# Minibinder design against the RNase P protein component

A phenylalanine on a helix near the N terminus marked the binding site on the target, the ribonuclease P protein component from Betaproteobacteria. The binder was a helical protein of 94 residues. All structures and binding effects here were computed, not measured, and may be mistaken.

Target sequence: MRTVRLTKPAQFEAVLAGGRRTGSRCFLARALPNAGAGPRLGLIVGKKVAPRAVDRNRVRRLVRIVHRQLAVELDALDVVVQLRDSPRSRDNAALFKELQELLRGLLTSGGT

Starting binder: SAMEEVLRAFIRMLRRLEREVRDAPGAERERYRRKVRESRGAARRMLARVRAGEVDADAVEIFLKLVIPDLADLPPPLAREFRRRGRRQIRRLQ

In silico complex, binder last:
């Protein structure tokens, strides 16, 4: 299955202005319904938080894997994921579990 | 405000880039033009949201960090200069 990315600047603007937010130790995620266009992902892995390219690439791979794994559950959502804290003290299994919990957190009802 | 100034500068960068890609050689010229035009439209809408008090500096910074790489398949000389100038604008928000 081909990974679908957010590629339209209007999509970026809409998610960032109105998207629902959830967080974890290393990440922040925002999500906005997209009227059935399928699951799409925008990803921010900055040099300030992860100065080493190997760490940035590791995070990008893990986020894309988890997003693809949950694609059915995340259907109809535009999602932006941002790395907010260093991943160097976390192995791949820990990051993978954290990302699964983060992205599933976008699916919970925010009702009160 | 700094967010408003940064977005205005970014919109000017995109207008210049739109003119430069209009004359670009190759089969990809129209795709490049469309991508730049769409980016400028979204940047103008983000500026309107800043003026309305609807977004913060974090949202503007992330917006720029998403748009700049999305233009990365422009011809390398244009892409390099655009990324350099774009990173300068992001630093003004940090």
């Amino acid at each position: 299955m081909r990974t679908v990315r957010l590629t339209k600047p209007a999509q970026f603007e809409a998610v960032l202005a109105g998207g629902r937010r959830t967080g974890s130790r290393c990440f922040l995620a925002r999500a906005l319904p997209n009227a059935g266009a399928g699951p799409r992902l925008g990803l921010i892995v900055g040099k300030k938080v992860a100065p080493r390219a190997v760490d940035r690439n590791r995070v990008r791979r893990l986020v894309r894997i988890v997003h693809r794994q949950l694609a059915v559950e995340l259907d109809a959502l535009d999602v932006v994921v941002q790395l907010r804290d260093s991943p160097r003290s976390r192995d791949n299994a820990a990051l993978f579990k954290e990302l699964q919990e983060l992205l599933r957190g976008l699916l919970t009802s925010g009702g009160t | 405000s700094a967010m408003e100034e940064v977005l205005r500068a970014f919109i000017r960068m995109l207008r210049r880039l739109e003119r430069e890609v209009r004359d670009a050689p190759g089969a990809e010229r129209e795709r490049y033009r469309r991508k730049v035009r769409e980016s400028r439209g979204a940047a103008r809408r983000m500026l309107a949201r800043v003026r309305a008090g609807e977004v913060d500096a974090d949202a503007v910074e992330i917006f720029l960090k998403l748009v700049i790489p999305d233009l990365a398949d422009l011809p390398p000389p244009l892409a390099r200069e655009f990324r350099r100038r774009g990173r300068r604008q992001i630093r003004r928000l940090q």

Initially, binder helix 3 lay against target F12, L16 and I44, while helix 2 formed salt bridges to target E13 through R45 and R49. Each design was made from the running best and compared with it, and mutations were carried forward only when it ranked better. Mutated positions always belong to the binder.

## The nonpolar patch around L16 and I44

The first design combined M46→E in helix 2 with I62→E in helix 3. M46 had rested on target E13, and I62 on target L16, I44 and Q82. Predicted binding was much weaker, and no reliable pose emerged. Charge repulsion at E13 and a carboxylate buried among nonpolar side chains were both plausible causes.

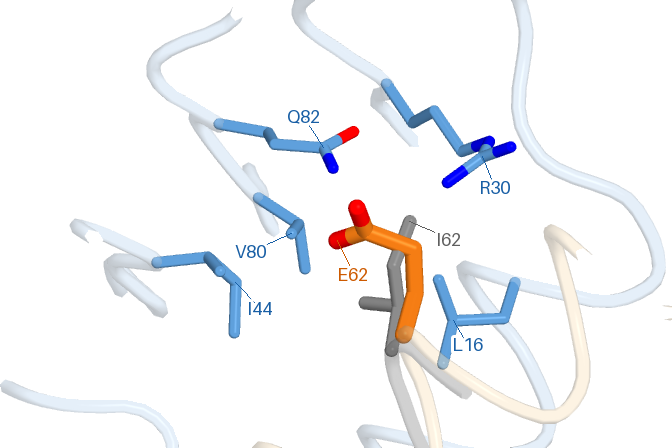
I62→E laid onto the earlier pose near target L16, I44 and Q82, with the old side chain gray, the new one orange and target residues blue. Only one of the repeated predictions is pictured each time, with dashes for its possible hydrogen bonds; some don't hold up in repeat predictions, and the text doesn't count them.

A59→V enlarged a helix 3 residue that had only grazed target L16. The modelled interface improved greatly, and this design became the running best. V59 packed against target I44, probably filling space that alanine left empty. The pose also shifted: binder D56 gained a hydrogen bond to target Q82, I62 traded target L16 for F12, A42 moved from target P9 to A10, and V55 left target A17.

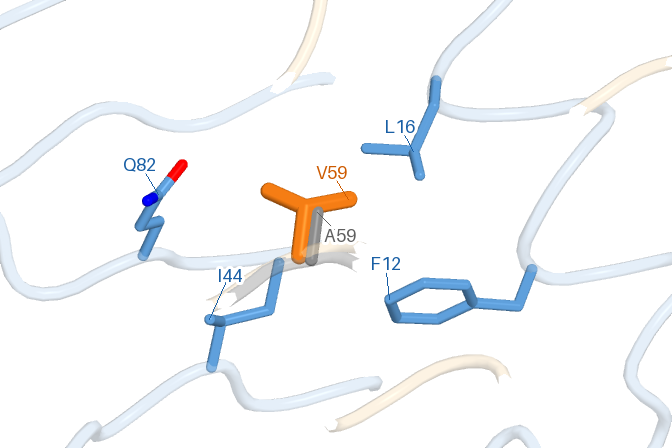
A59→V among target F12, L16, I44 and Q82, with the old binder laid onto the new pose.

## Helix 2 and the surface around E13

M46→I and R49→E altered two helix 2 residues that met target E13, the methionine by packing and the arginine by a salt bridge. R49 also touched target A17. The pair was strongly disfavored by the calculation. The binder adopted a different pose, with I46 against target R68 and E49 salt-bridged to it. Reversing the charge opposite E13 may have driven the move, though neither mutation was tested alone.

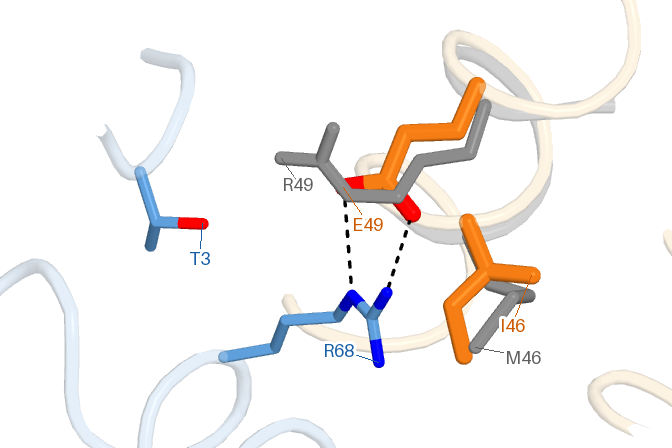
R49→E and M46→I near target T3 and R68, with the old binder laid onto the new pose.

A42→I in helix 2 was paired with V67→R in helix 3, at positions that had touched target A10 and P9, respectively. This design ranked far worse and could not be placed with confidence. A long, charged arginine may have been a poor partner for the proline ring, but this comparison could not separate the mutations.

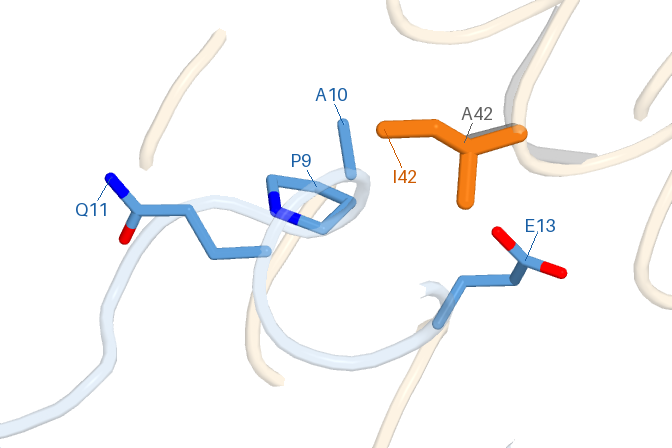
A42→I laid onto the earlier pose beside target P9, A10 and E13.

R45→H and D56→H replaced a salt bridge partner of target E13 and the loop residue hydrogen-bonded to target Q82. Predicted binding was sharply reduced, with no dependable pose. Histidine is shorter than arginine, mostly neutral and shaped unlike aspartate, so both polar links may have been lost.

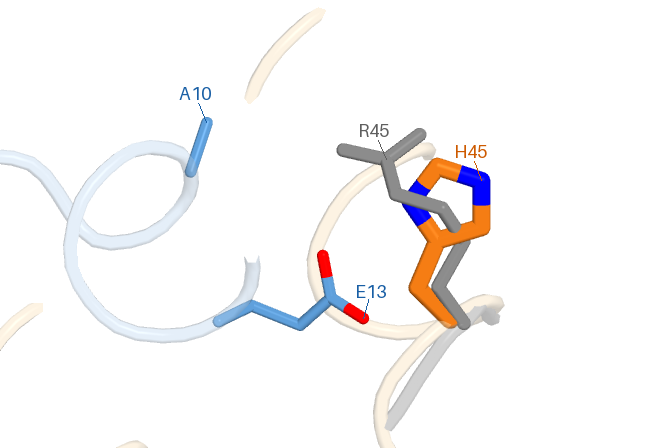
R45→H laid onto the earlier pose near target A10 and E13.

Next came R45→E, at the same bridge to target E13, with L93→Y in helix 4, where the leucine had no persistent target contact. The design ranked much worse, and its placement was uncertain. Glutamate facing glutamate was the likelier problem, although an effect of Y93 on the binder's fold could not be excluded.

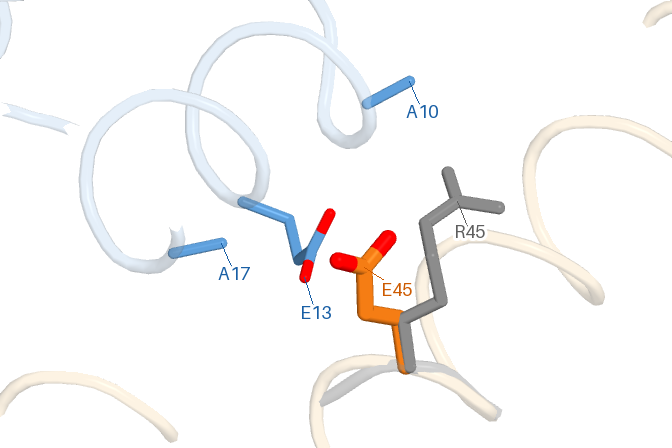
R45→E laid onto the earlier pose near target A10, E13 and A17.

## Helix 3 along K8, P9 and F12

F63→E and D70→F exchanged aromatic and acidic character along helix 3. F63 had packed on target P9 and F12, while D70 had touched P9 and formed a salt bridge with target K8. The calculation heavily disfavored the result and gave no trustworthy pose. The pair presumably put a charge on a nonpolar surface while depriving K8 of its partner.

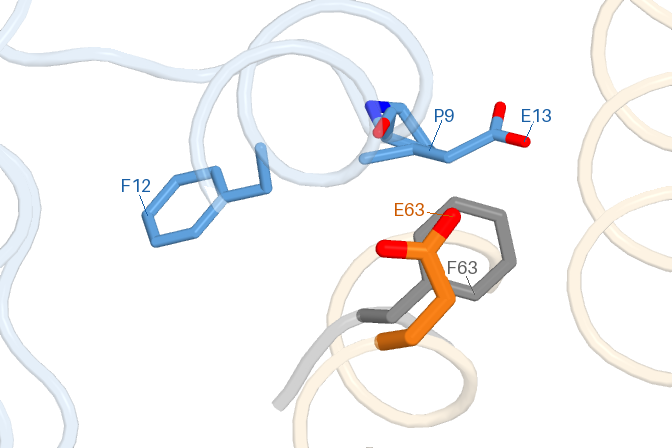
F63→E beside target P9, F12 and E13.

D70→S, on its own, replaced that aspartate at target K8 and P9 with a small neutral residue. Predicted binding was far weaker. S70 touched target F12 in a shifted pose, where the D56 hydrogen bond to target Q82 and the V59 contact with target I44 were gone. Binder A42 slid back to target P9, and I62 to target L16 and Q82. The K8 salt bridge thus appeared to hold the whole helix in register.

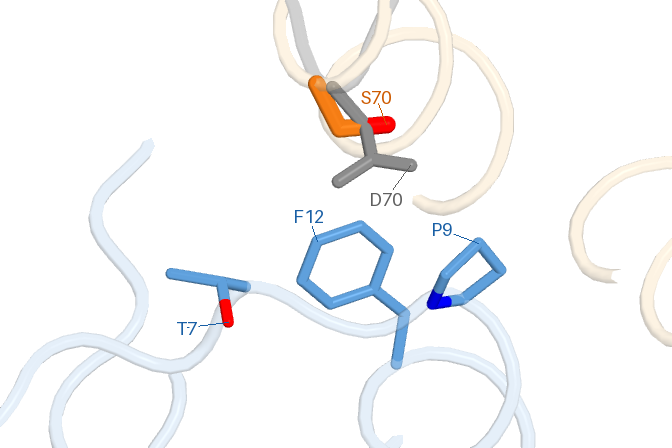
D70→S near target T7, P9 and F12, with the old binder laid onto the new pose.

F63→W enlarged the ring lying on target P9 and F12, and L93→E changed the helix 4 leucine that lacked a lasting contact. The design ranked far below the running best, without a credible pose. Tryptophan may have been too bulky for the space, though E93 could have contributed.

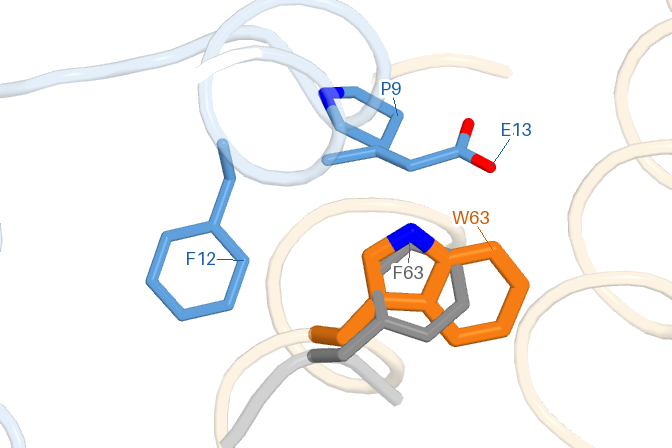
F63→W next to target P9, F12 and E13.

D58→G removed a helix 3 side chain resting on target G46, while F63→M put a flexible chain in place of the ring on target P9 and F12. Predicted binding dropped steeply, and no pose was well supported. Glycine tends to loosen a helix, and methionine lacks a flat aromatic face, so either could have been responsible.

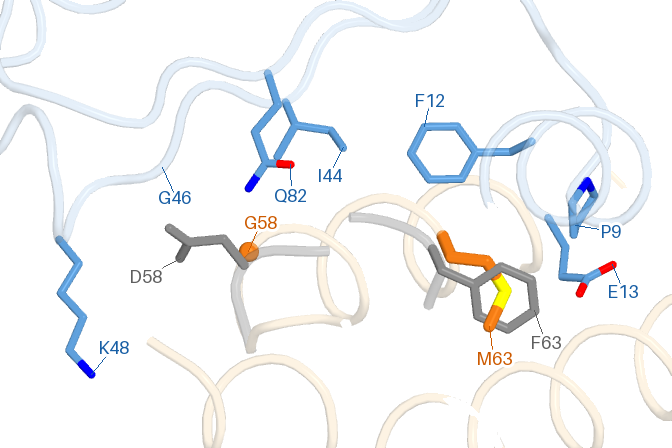
F63→M and D58→G with target P9, F12, I44 and G46.

## Both helices across A10, F12 and E13

A42→I returned, this time with I62→T. The alanine had touched target A10, and the isoleucine at 62 had packed on target F12 and I44. The modelled interface improved, and both mutations joined A59→V in the running best. I42 reached target E13 as well as A10, and T62 kept the contacts of its predecessor. Binder M46 also gained target L16, and V59 gained target F12. A smaller branched residue at 62 may have let the helices settle closer while I42 added surface, but the credit could not be divided. The result also pointed to V67→R as the likelier culprit in the earlier pairing.

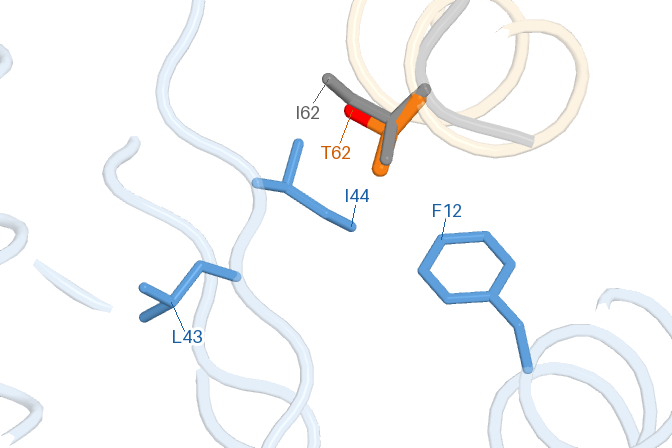
I62→T against target F12, L43 and I44.

R49→I and F63→A replaced the arginine at target E13 and A17 and the phenylalanine on target P9 and F12. Predicted binding was greatly reduced. I49 packed on target L16 and A17 but could form no salt bridge, A63 retained only F12, and binder V59 lost F12. The new nonpolar contacts, including binder I42 on target P9, apparently could not make up for the missing charge and ring.

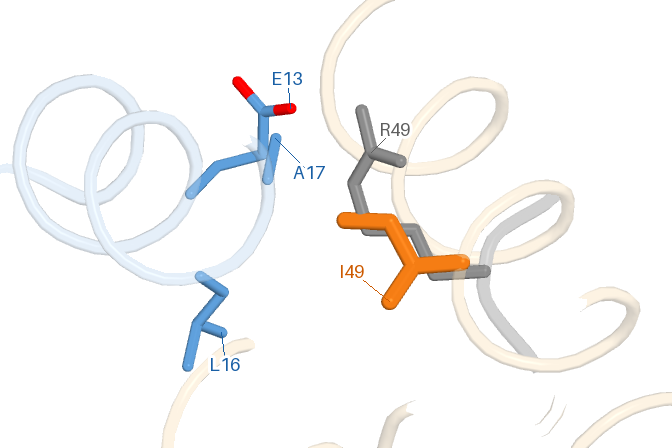
R49→I near target E13, L16 and A17.

R45→S and T62→S shortened the arginine bridging to target E13 and the threonine on target F12 and I44. This design ranked worse. Both serines still touched the same partners, but the salt bridge from position 45 disappeared, as did the contact between binder V59 and target F12. The lost charge, the lost methyl group or both probably explained the decline.

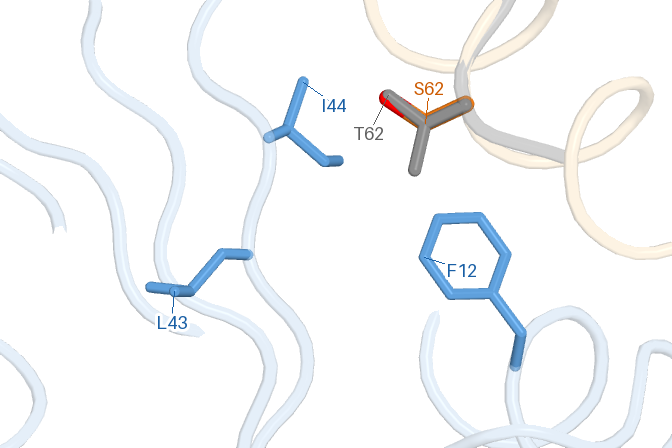
T62→S beside target F12, L43 and I44.

D58→F and F63→V added a ring at the position touching target G46 and removed the one on target P9 and F12. The modelled interface deteriorated severely. F58 still met only G46, and V63 merely brushed target P9 and L16. Binder I42 picked up P9, but M46 lost target E13 and L16, and V59 lost F12. Valine seemed too small to support the surrounding packing, although F58 may have shared the blame.

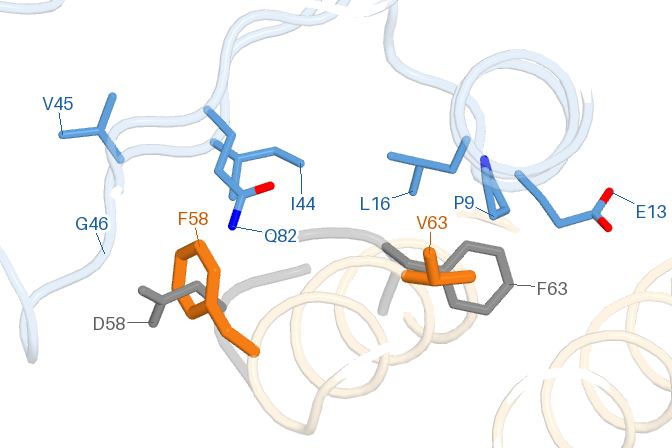
D58→F and F63→V with target P9, L16, I44 and G46.

R49→W changed the arginine that bridged to target E13 and touched A17, and V67→M lengthened the residue on target P9. Predicted binding was weaker. W49 spread over target E13, L16 and A17 without a salt bridge, while binder M46 lost E13 and L16, and M67 hardly reached P9. The tryptophan may have displaced its neighbor instead of adding useful packing.

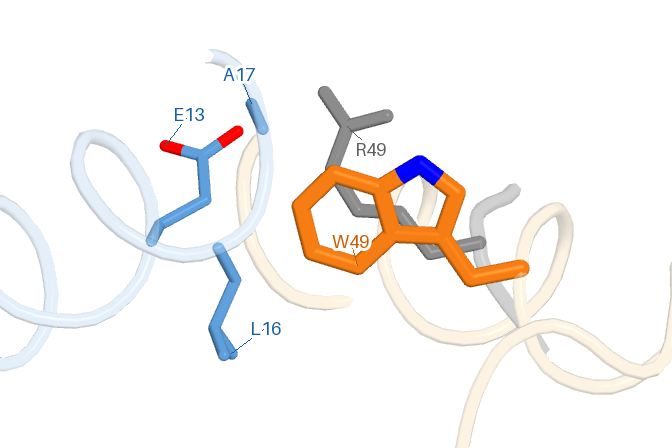
R49→W over target E13, L16 and A17.

## The loop at T7 and K8

L66→D was a single mutation of the helix 3 leucine that packed on target T7, P9 and F12. It was strongly disfavored by the calculation. D66 kept only T7 and formed no salt bridge with the nearby target K8. A short, charged side chain presumably could not cover the proline and phenylalanine rings as leucine had.

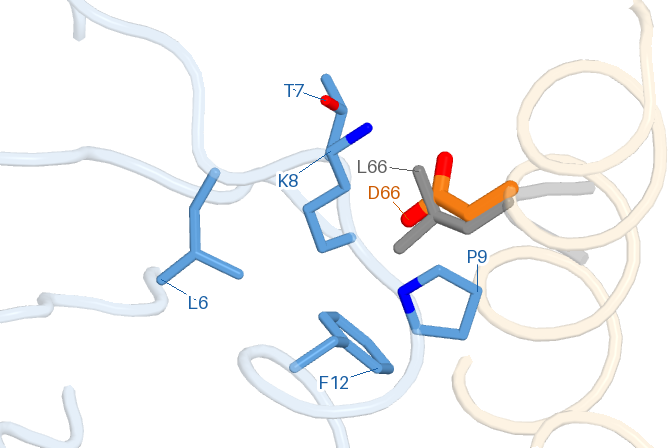
L66→D beside target T7, K8, P9 and F12.

L66→G and D70→L removed that leucine from target T7, P9 and F12 and replaced the aspartate at target K8 and P9. The design ranked far worse. G66 made only glancing contact with T7 and P9, and L70 packed on P9 with no bridge to K8. Binder I42 traded target E13 for P9, and M46 lost target L16. Both positions had already proved sensitive alone, so each mutation probably contributed.

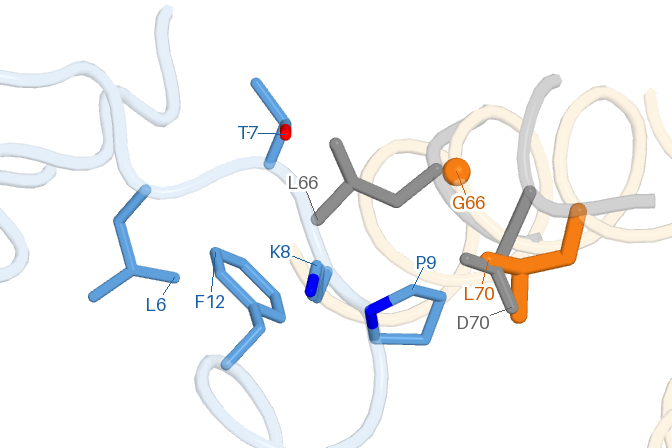
L66→G and D70→L near target T7, K8, P9 and F12.

## The complete interface

The best design overall carried A42→I, A59→V and I62→T. It ranked far better than the starting binder, and its interface was predicted with confidence.

Final binder: SAMEEVLRAFIRMLRRLEREVRDAPGAERERYRRKVRESRGIARRMLARVRAGEVDADVVETFLKLVIPDLADLPPPLAREFRRRGRRQIRRLQ

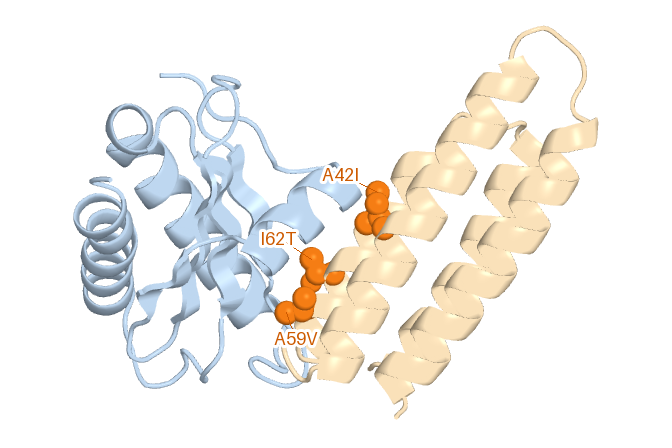
The final complex, with the target pale blue, the binder pale orange and side chains that differ from the start shown as orange spheres.

The predictions favored a closely fitted nonpolar center on target P9, F12, L16 and I44. On the binder, that meant valine rather than alanine at 59, phenylalanine at 63 and leucine at 66, supported by M46 and V67. Isoleucine at 42 and threonine at 62 were favored together. Every design that replaced F63 ranked far worse, although each carried a second mutation.

Around that center, the calculation preferred complementary polar groups: binder D70 for target K8, R45 and R49 for target E13, and D56 for target Q82. The evidence was most direct for positions 59, 66 and 70, which were each mutated alone. The predictions argued against charges on the nonpolar patch, acids facing E13, stripping the side chains at 63 or 66, and giving up salt bridges for extra hydrophobic bulk.